Mutation review of a nanobody against a DUF4286 domain-containing protein

The target is a DUF4286 domain-containing protein from Cyclobacteriaceae.

Target sequence: MIVYNITISVDRKIEGEFIRWMKDTYIPMVLNTGYFFDYRFLRLLNHPEEGEGVNFATQFYAETMEKMMGFENQQAHLVQEALEKRFQGEFVFFRSLLESVD

Starting nanobody, numbered sequentially along the chain: QWQLVESGGGLVQAGGSLRLSCTASGFTISDFYLGWYRQTAGNEREWVAFIAIGGETYYADSVKGRFTISRDNAKNTVYLQMNSLKPEDTAVYYCAALRISIRYGRRDIERYWGQGTPVTVSS

Modelled complex:
């Protein structure tokens, strides 16, 4: 099992709009591609200082590395463009790939 | 049993138009996110268009301004209006439906694919 984890930091003033759009648009768009079978959308429980962004983890679960690479090669840039167009200049992100060790 | 059936594909000259339809049976689309994808031989499926439950639409850059996704919940059908067609649009077109439900911390993710309808755009 592979976890495609995207950590996203957004400006505090757009937090509500970001959460709504992620739930109603971004997450469904990624899931609709068929490469992932589950997801988690989580707020990081840190206490950012004034002026720091609010941090989220969006995790998509793929059964195999083949599925994960299929998404990365064919779909990831298109979905990323939707995020950038919607929130241009108001977020930063980094991603990590995780493998289940159970 | 659930089913998605695409129709409206065929042969068309460059610059022409086609309207694809995708009709669901065994479930109602009103609670579903809907999308169109296309695939050419030897390649992976490419996203084309997406429509949210609330009606907001998104398009791949390659089709923006030429293609329009829409839904008719009463007819249980999603459409792709394809205008100003180019030879590069030649592919098998698939519709997809997605529902996400959350109860007591459990997520149910339902995903359905159609069988595809071929579109050929001649120069």
């Amino acid at each position: 099992m592979i976890v495609y984890n995207i950590t996203i930091s957004v400006d505090r003033k757009i937090e509500g709009e970001f959460i709504r759009w992620m739930k109603d648009t971004y997450i469904p768009m990624v899931l609709n591609t068929g490469y992932f079978f589950d997801y988690r959308f989580l707020r990081l429980l840190n206490h950012p200082e004034e002026g720091e962004g609010v941090n989220f983890a969006t995790q998509f679960y793929a059964e195999t590395m083949e599925k994960m690479m299929g998404f990365e090669n064919q779909q990831a840039h298109l979905v990323q463009e939707a995020l950038e167009k919607r929130f241009q200049g108001e977020f930063v992100f980094f991603r990590s790939l995780l493998e289940s060790v159970d | 049993q659930w089913q998605l059936v695409e129709s409206g594909g065929g042969l068309v000259q460059a610059g022409g138009s086609l309207r694809l339809s995708c009709t669901a049976s065994g479930f109602t689309i009103s609670d579903f996110y809907l999308g169109w994808y296309r695939q050419t031989a030897g390649n992976e499926r490419e996203w084309v268009a997406f429509i949210a439950i609330g009606g907001e639409t998104y398009y791949a850059d390659s089709v923006k301004g030429r293609f329009t996704i829409s839904r008719d919940n009463a007819k249980n059908t999603v459409y792709l209006q394809m205008n100003s067609l180019k030879p590069e649009d030649t592919a098998v077109y698939y519709c997809a439906a997605l529902r996400i439900s959350i109860r007591y911390g459990r997520r149910d993710i339902e995903r359905y694919w159609g069988q595809g309808t071929p579109v050929t755009v001649s120069s």

All structures and binding effects described here are computed predictions, and none has been measured.

1. The first variant combines Leu98→Gln, Arg107→Trp and Arg111→Thr in the binder's CDR3. Leu98 rests on target Pro28, Leu31 and Asn32, Arg107 forms a salt bridge with target Asp38, and Arg111 hydrogen-bonds to the target backbone at Leu31 and Phe36. The variant underperforms the starting design by a wide margin in silico. No reliable binding pose emerges, perhaps because nonpolar and polar anchors are removed together, but no single mutation can be blamed.

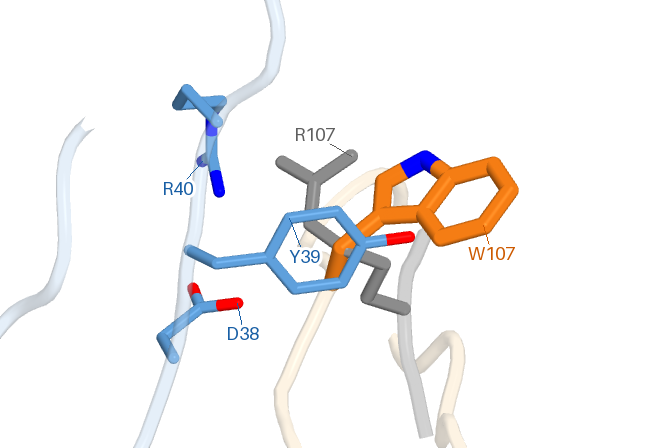
Arg107→Trp is overlaid on the earlier pose near target Asp38, Tyr39 and Arg40, with the old side chain gray, the new one orange and target residues blue. Dashes in these pictures mark polar contacts in a single prediction; the text goes by what most predictions agree on, which may be fewer bonds.

2. Arg111→Trp alone replaces the arginine that bonds to the target backbone and lies against target Gly34. It underperforms in silico, and its placement is uncertain. Tryptophan probably cannot reproduce the reach and multiple hydrogen-bond donors of arginine.

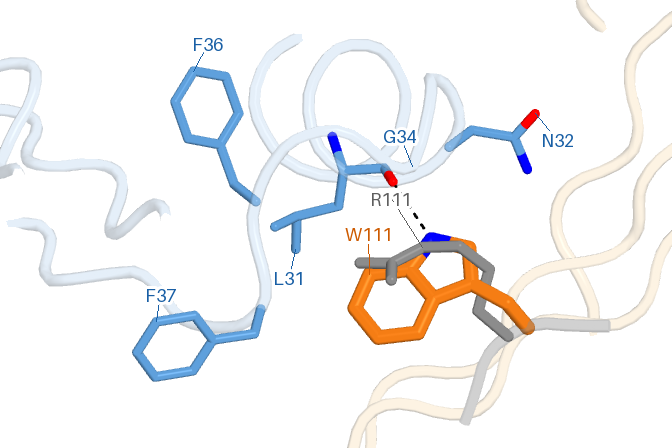
Arg111→Trp is shown beside target Leu31, Gly34 and Phe36.

3. Ile109→Glu changes a CDR3 residue nestled against target Leu31, Asp38 and Tyr39. This variant underperforms heavily in silico, with no dependable pose. A carboxylate is likely a poor match for a partly hydrophobic patch that already holds an acid.

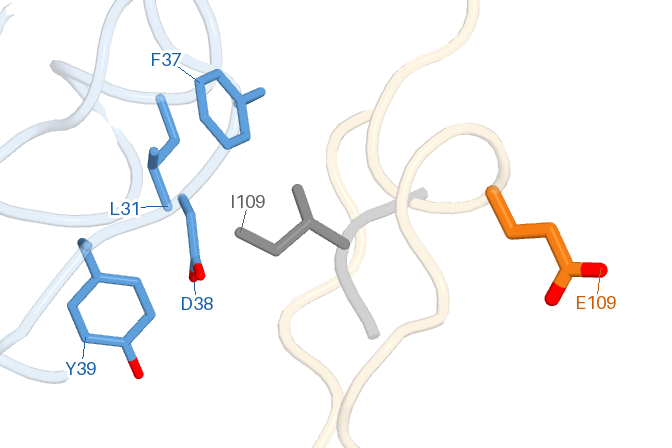
Ile109→Glu is overlaid on the earlier pose near target Leu31, Asp38 and Tyr39.

4. Leu34→Phe enlarges a CDR1 residue that only grazes target Asn32. It outperforms the starting design in silico and becomes the current lead. Phe34 makes just as little contact, but binder Gly35 and Ala96 gain backbone hydrogen bonds to target Asn32. The ring may act indirectly, by settling the nearby binder backbone.

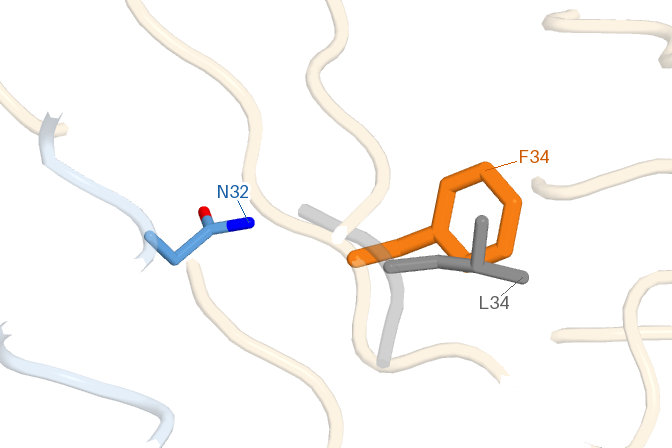
Leu34→Phe is shown with target Asn32.

5. Ile109→Leu moves a branch in the side chain that, in the current lead, contacts target Tyr39. In silico, it underperforms by a large margin. Leu109 lies against target Leu31 and Asn32 instead, while binder Glu44 and Arg111 lose their packing against target Gln74 and Gly34, respectively. These losses may outweigh the new contacts in this setting.

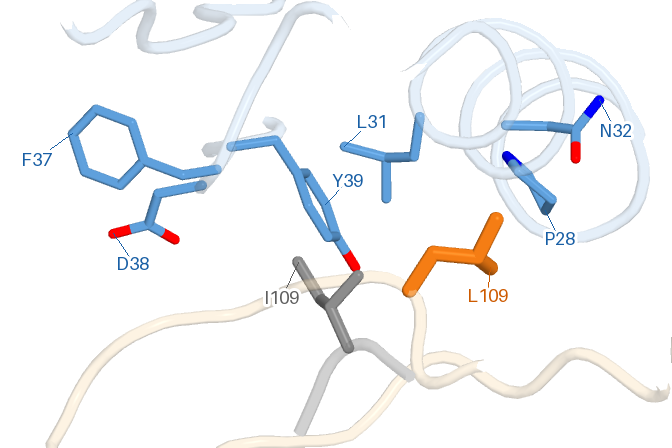
Ile109→Leu is shown among target Leu31, Asn32 and Tyr39.

6. Phe34→Asp puts an acid where the binder brushes target Asn32. The variant strongly underperforms in silico. Asp34 has no lasting target contact, and hydrogen bonds disappear from binder Gly35 to target Asn32 and from binder Tyr58 to target Trp21. This suggests that position 34 needs hydrophobic bulk to support the binding surface.

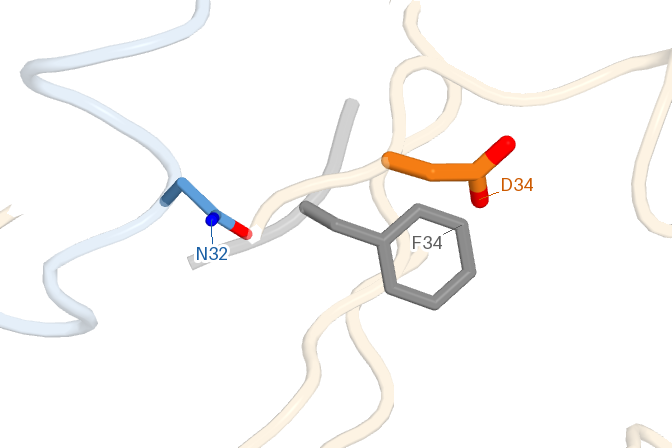
Phe34→Asp is shown with target Asn32.

7. Tyr33→Ser removes a CDR1 ring that covers target Asp24 and Pro28 and hydrogen-bonds to the Asp24 backbone. It performs about level with the current lead in silico and is not kept. Ser33 only skims target Pro28 and Asn32, but binder Ala52 now meets target Thr25 and binder Glu56 bonds to target Trp21, which may compensate.

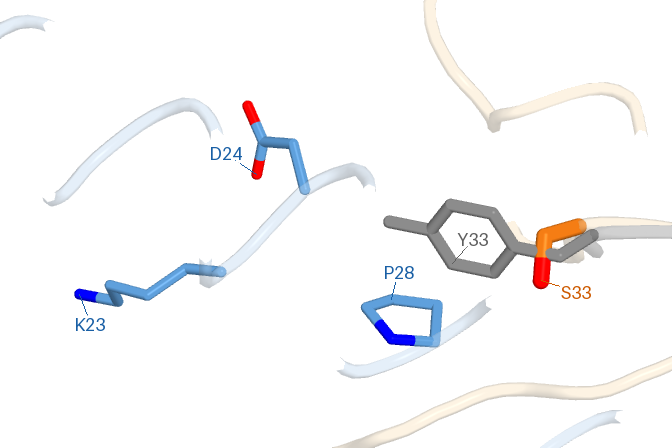
Tyr33→Ser is shown near target Lys23, Asp24 and Pro28.

8. Phe50→Leu replaces a CDR2 ring seated on the target's helical residues Pro28, Met29 and Asn32. The result underperforms markedly in silico and cannot be placed with confidence. Hydrophobicity alone seems insufficient here, and the broad aromatic face probably matters.

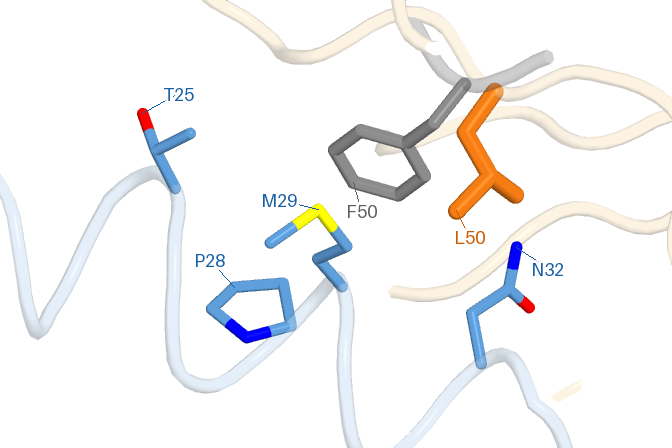
Phe50→Leu is shown against target Pro28, Met29 and Asn32.

9. Gly35→Glu, Ala97→Arg and Arg111→Ile come together. Gly35 bonds through its backbone to target Asn32, Ala97 lightly contacts the same residue, and Arg111 bonds to the target backbone. In silico the combination greatly underperforms, with no trustworthy pose. Crowding around target Asn32 and loss of the arginine's bonds are both plausible causes.

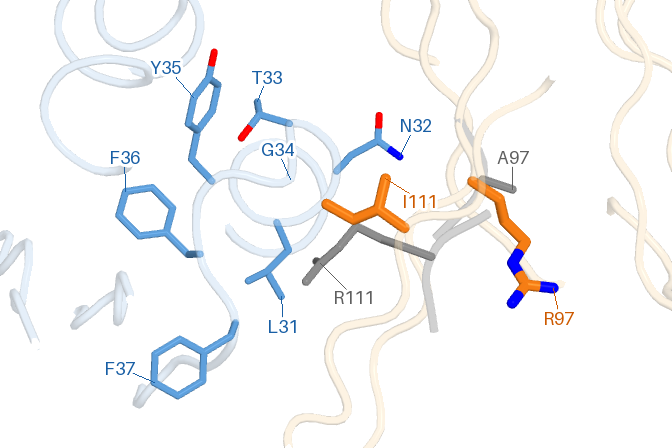
Arg111→Ile and Ala97→Arg are overlaid on the earlier pose beside target Leu31 through Phe37.

10. Gly35→Ala, Ile109→Phe and Arg111→His alter residues that engage target Asn32, Tyr39 and the Leu31 and Phe36 backbone, respectively. This set underperforms severely in silico. The binder docks differently, with Phe109 against target Ala76, His77, Gln80 and Arg95, and His111 bonded to target Glu72. The mutations together apparently fit the original site poorly.

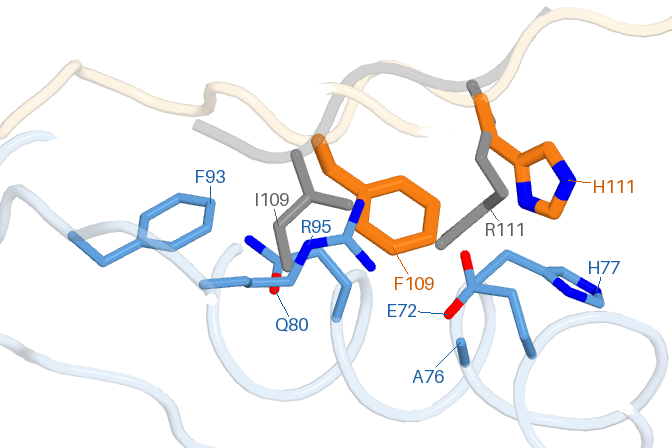
Ile109→Phe and Arg111→His are shown near target Glu72, His77 and Arg95, with the old binder overlaid on the new pose.

11. Arg107→Tyr replaces the residue that pairs with target Asp38, bonds to the target Tyr39 backbone and lies along that tyrosine and the adjacent Arg40. It underperforms in silico. Tyr107 keeps only the packing against target Tyr39, which binder Ile109 no longer contacts. The arginine's polar bonds seem worth more than relief from the like charge of target Arg40.

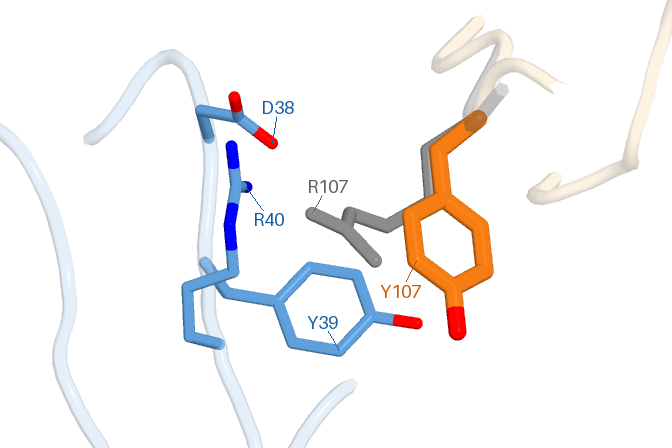
Arg107→Tyr is shown beside target Asp38, Tyr39 and Arg40.

12. Tyr33→Phe, Phe34→Ala and Phe50→Ile change the two rings lying on the target helix around Pro28, plus the residue that grazes target Asn32. The variant underperforms by far in silico. Phe33 spreads over target Thr25, Pro28, Met29 and Asn32, Ile50 keeps only target Met29, and binder Gly35 and Tyr37 lose their bonds to target Asn32. Reduced bulk at positions 34 and 50 may contribute, though the effects are not separable.

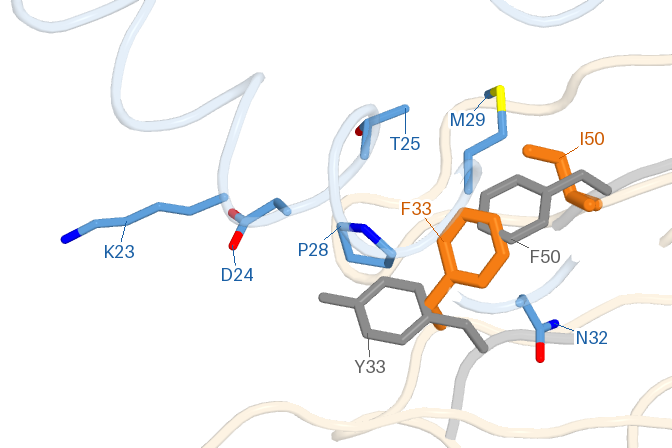
Tyr33→Phe and Phe50→Ile are shown near target Asp24, Pro28, Met29 and Asn32.

13. Ala96→Asn, Arg107→Asp and Arg111→Val change a backbone partner of target Asn32 and the arginines that hold target Asp38 and the nearby backbone. Together they underperform sharply in silico, and no convincing pose is found. An acid facing target Asp38 is one likely liability among several.

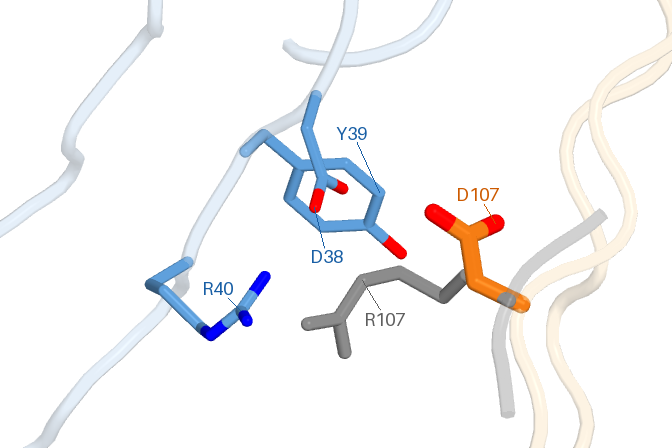
Arg107→Asp is overlaid on the earlier pose near target Asp38, Tyr39 and Arg40.

14. Ile29→Leu, Phe34→Leu and Tyr58→Phe are combined. Binder Ile29 has no stable target contact, Phe34 brushes target Asn32, and Tyr58 in CDR2 bonds to target Trp21 while touching target Thr25, Met29 and Ala82. The variant underperforms substantially in silico. Phe58 retains the packing without the hydrogen bond, and binder Gly35 and Ala96 lose their bonds to target Asn32. Those bonds arrived with Phe34, so its reversal is a suspect, although it is not isolated here.

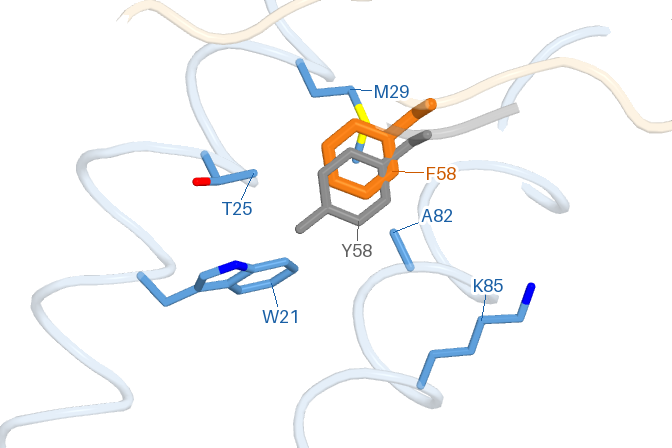
Tyr58→Phe is shown among target Trp21, Thr25, Met29 and Ala82.

15. Ala97→Asn enlarges a CDR3 residue in glancing contact with target Asn32. In silico it underperforms by a wide margin. Asn97 finds no steady partner, binder Gly35 loses its bond to target Asn32, and framework Tyr37 lets go of target Thr33. The larger polar group probably disturbs this close fit, and a new salt bridge from binder Glu56 to target Arg86 does not rescue it.

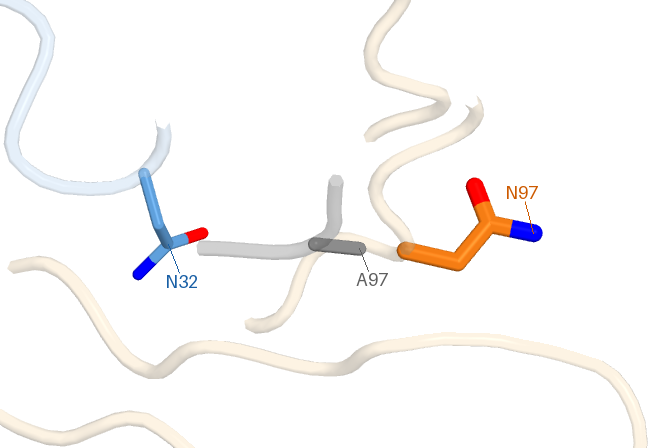
Ala97→Asn is shown with target Asn32.

16. Tyr58→Phe, Leu98→Met and Ile109→Leu alter, respectively, the partner of target Trp21, the residue on target Pro28, Leu31 and Asn32, and the residue on target Tyr39. The combination outperforms in silico, and all three join Phe34 in the current lead. The pose shifts: Phe58 stays on target Thr25, Met29 and Ala82, Met98 only skims target Asn32, and Leu109 covers target Leu31 and Asn32. Framework Trp47 gains a hydrogen bond to target Gln75, while binder Gly35 loses its bond to target Asn32. Leu109 was costly alone, so its value seems to depend on its companions, perhaps because Met98 leaves it room.

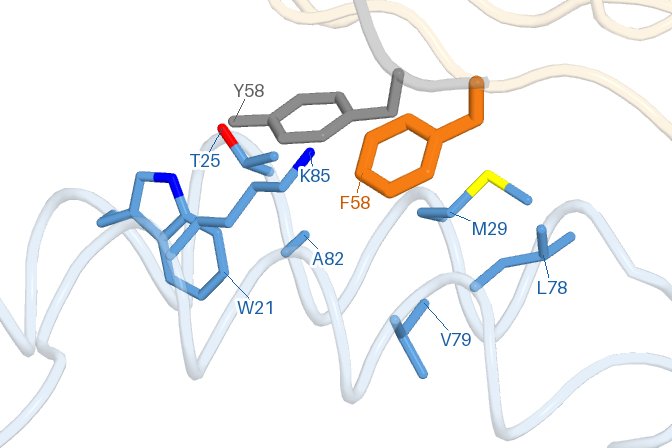
Tyr58→Phe is shown among target Trp21, Thr25, Met29, Leu78 and Ala82.

17. Gly105→Asn adds a side chain where CDR3 lightly meets target Asp38 and Arg40. It roughly matches the current lead in silico and is not adopted. Asn105 makes a backbone hydrogen bond to target Arg40, but this probably peripheral contact brings no clear predicted benefit.

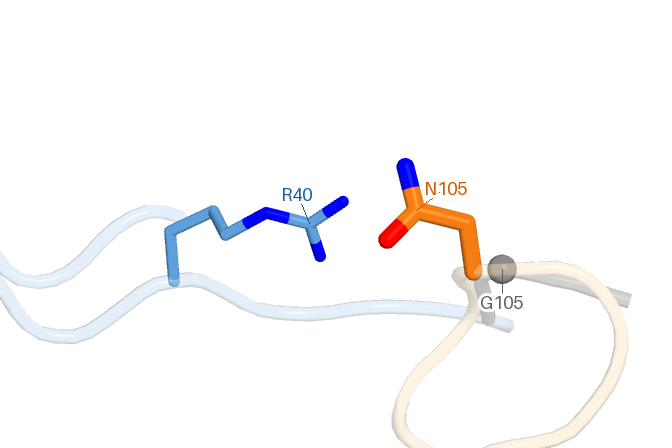
Gly105→Asn is shown beside target Arg40.

18. Phe50→Ser removes the ring from target Pro28, Met29 and Asn32. The variant underperforms in silico. Ser50 makes no persistent contact, the pose shifts, and binder Trp47 loses its packing against target Met29 and its bond to target Gln75. Binder Tyr33 moves onto target Met29 and Asn32, which may partly replace the missing ring.

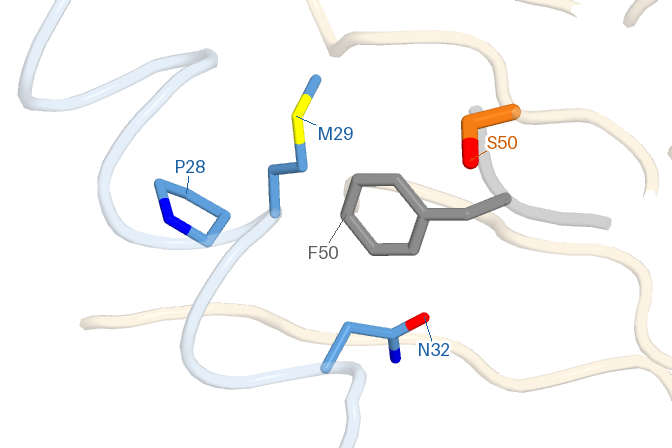
Phe50→Ser is shown near target Pro28, Met29 and Asn32.

19. Tyr33→His changes the ring that sits on target Asp24 and Pro28 and, in the current lead, bonds to the target Lys23 backbone. It outperforms in silico and is kept. His33 preserves the packing without that bond, binder Ile100 and Leu109 gain contact with target Pro28, and binder Arg111 gains a bond to the target Leu31 backbone. The smaller ring may let CDR3 settle closer to the helix.

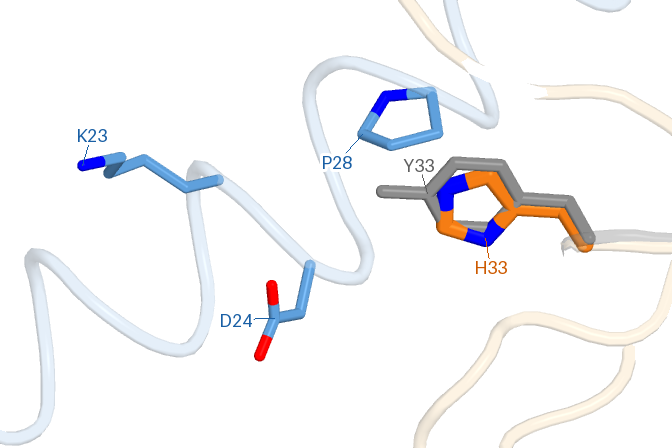
Tyr33→His is shown near target Lys23, Asp24 and Pro28.

The best design overall is variant 19, which carries Tyr33→His, Leu34→Phe, Tyr58→Phe, Leu98→Met and Ile109→Leu. It far outperforms the starting design in silico, and its interface is predicted with confidence.

Final sequence: QWQLVESGGGLVQAGGSLRLSCTASGFTISDFHFGWYRQTAGNEREWVAFIAIGGETFYADSVKGRFTISRDNAKNTVYLQMNSLKPEDTAVYYCAAMRISIRYGRRDLERYWGQGTPVTVSS

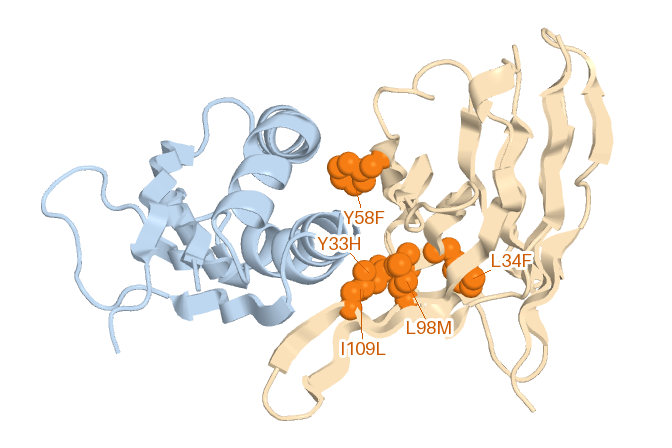
The whole final complex is shown with the target pale blue, the binder pale orange and side chains that differ from the start as orange spheres.

The predictions favor a binder that covers the target helix from Asp24 to Asn32 with rings. These are binder Phe50 on target Pro28 and Met29, an aromatic residue at 58 on target Thr25, Met29 and Ala82, and histidine at the more tolerant position 33. Phe34 appears to support this surface indirectly, while framework Tyr37 and Trp47 bond to target Asn32 and Gln75. In CDR3, the predictions favor aliphatic side chains at 100 and 109 around target Leu31, with Leu109 succeeding only alongside Met98 and Phe58. They also favor arginine at 107 against the target strand from Asp38 to Arg40, and at 111 for bonds to the target backbone. They disfavor removing the ring at binder position 50, placing an acid at 34 or 109, replacing either arginine, and enlarging Ala97. Larger residues at binder positions 35 and 96 also fare poorly, though these are tested only in combinations.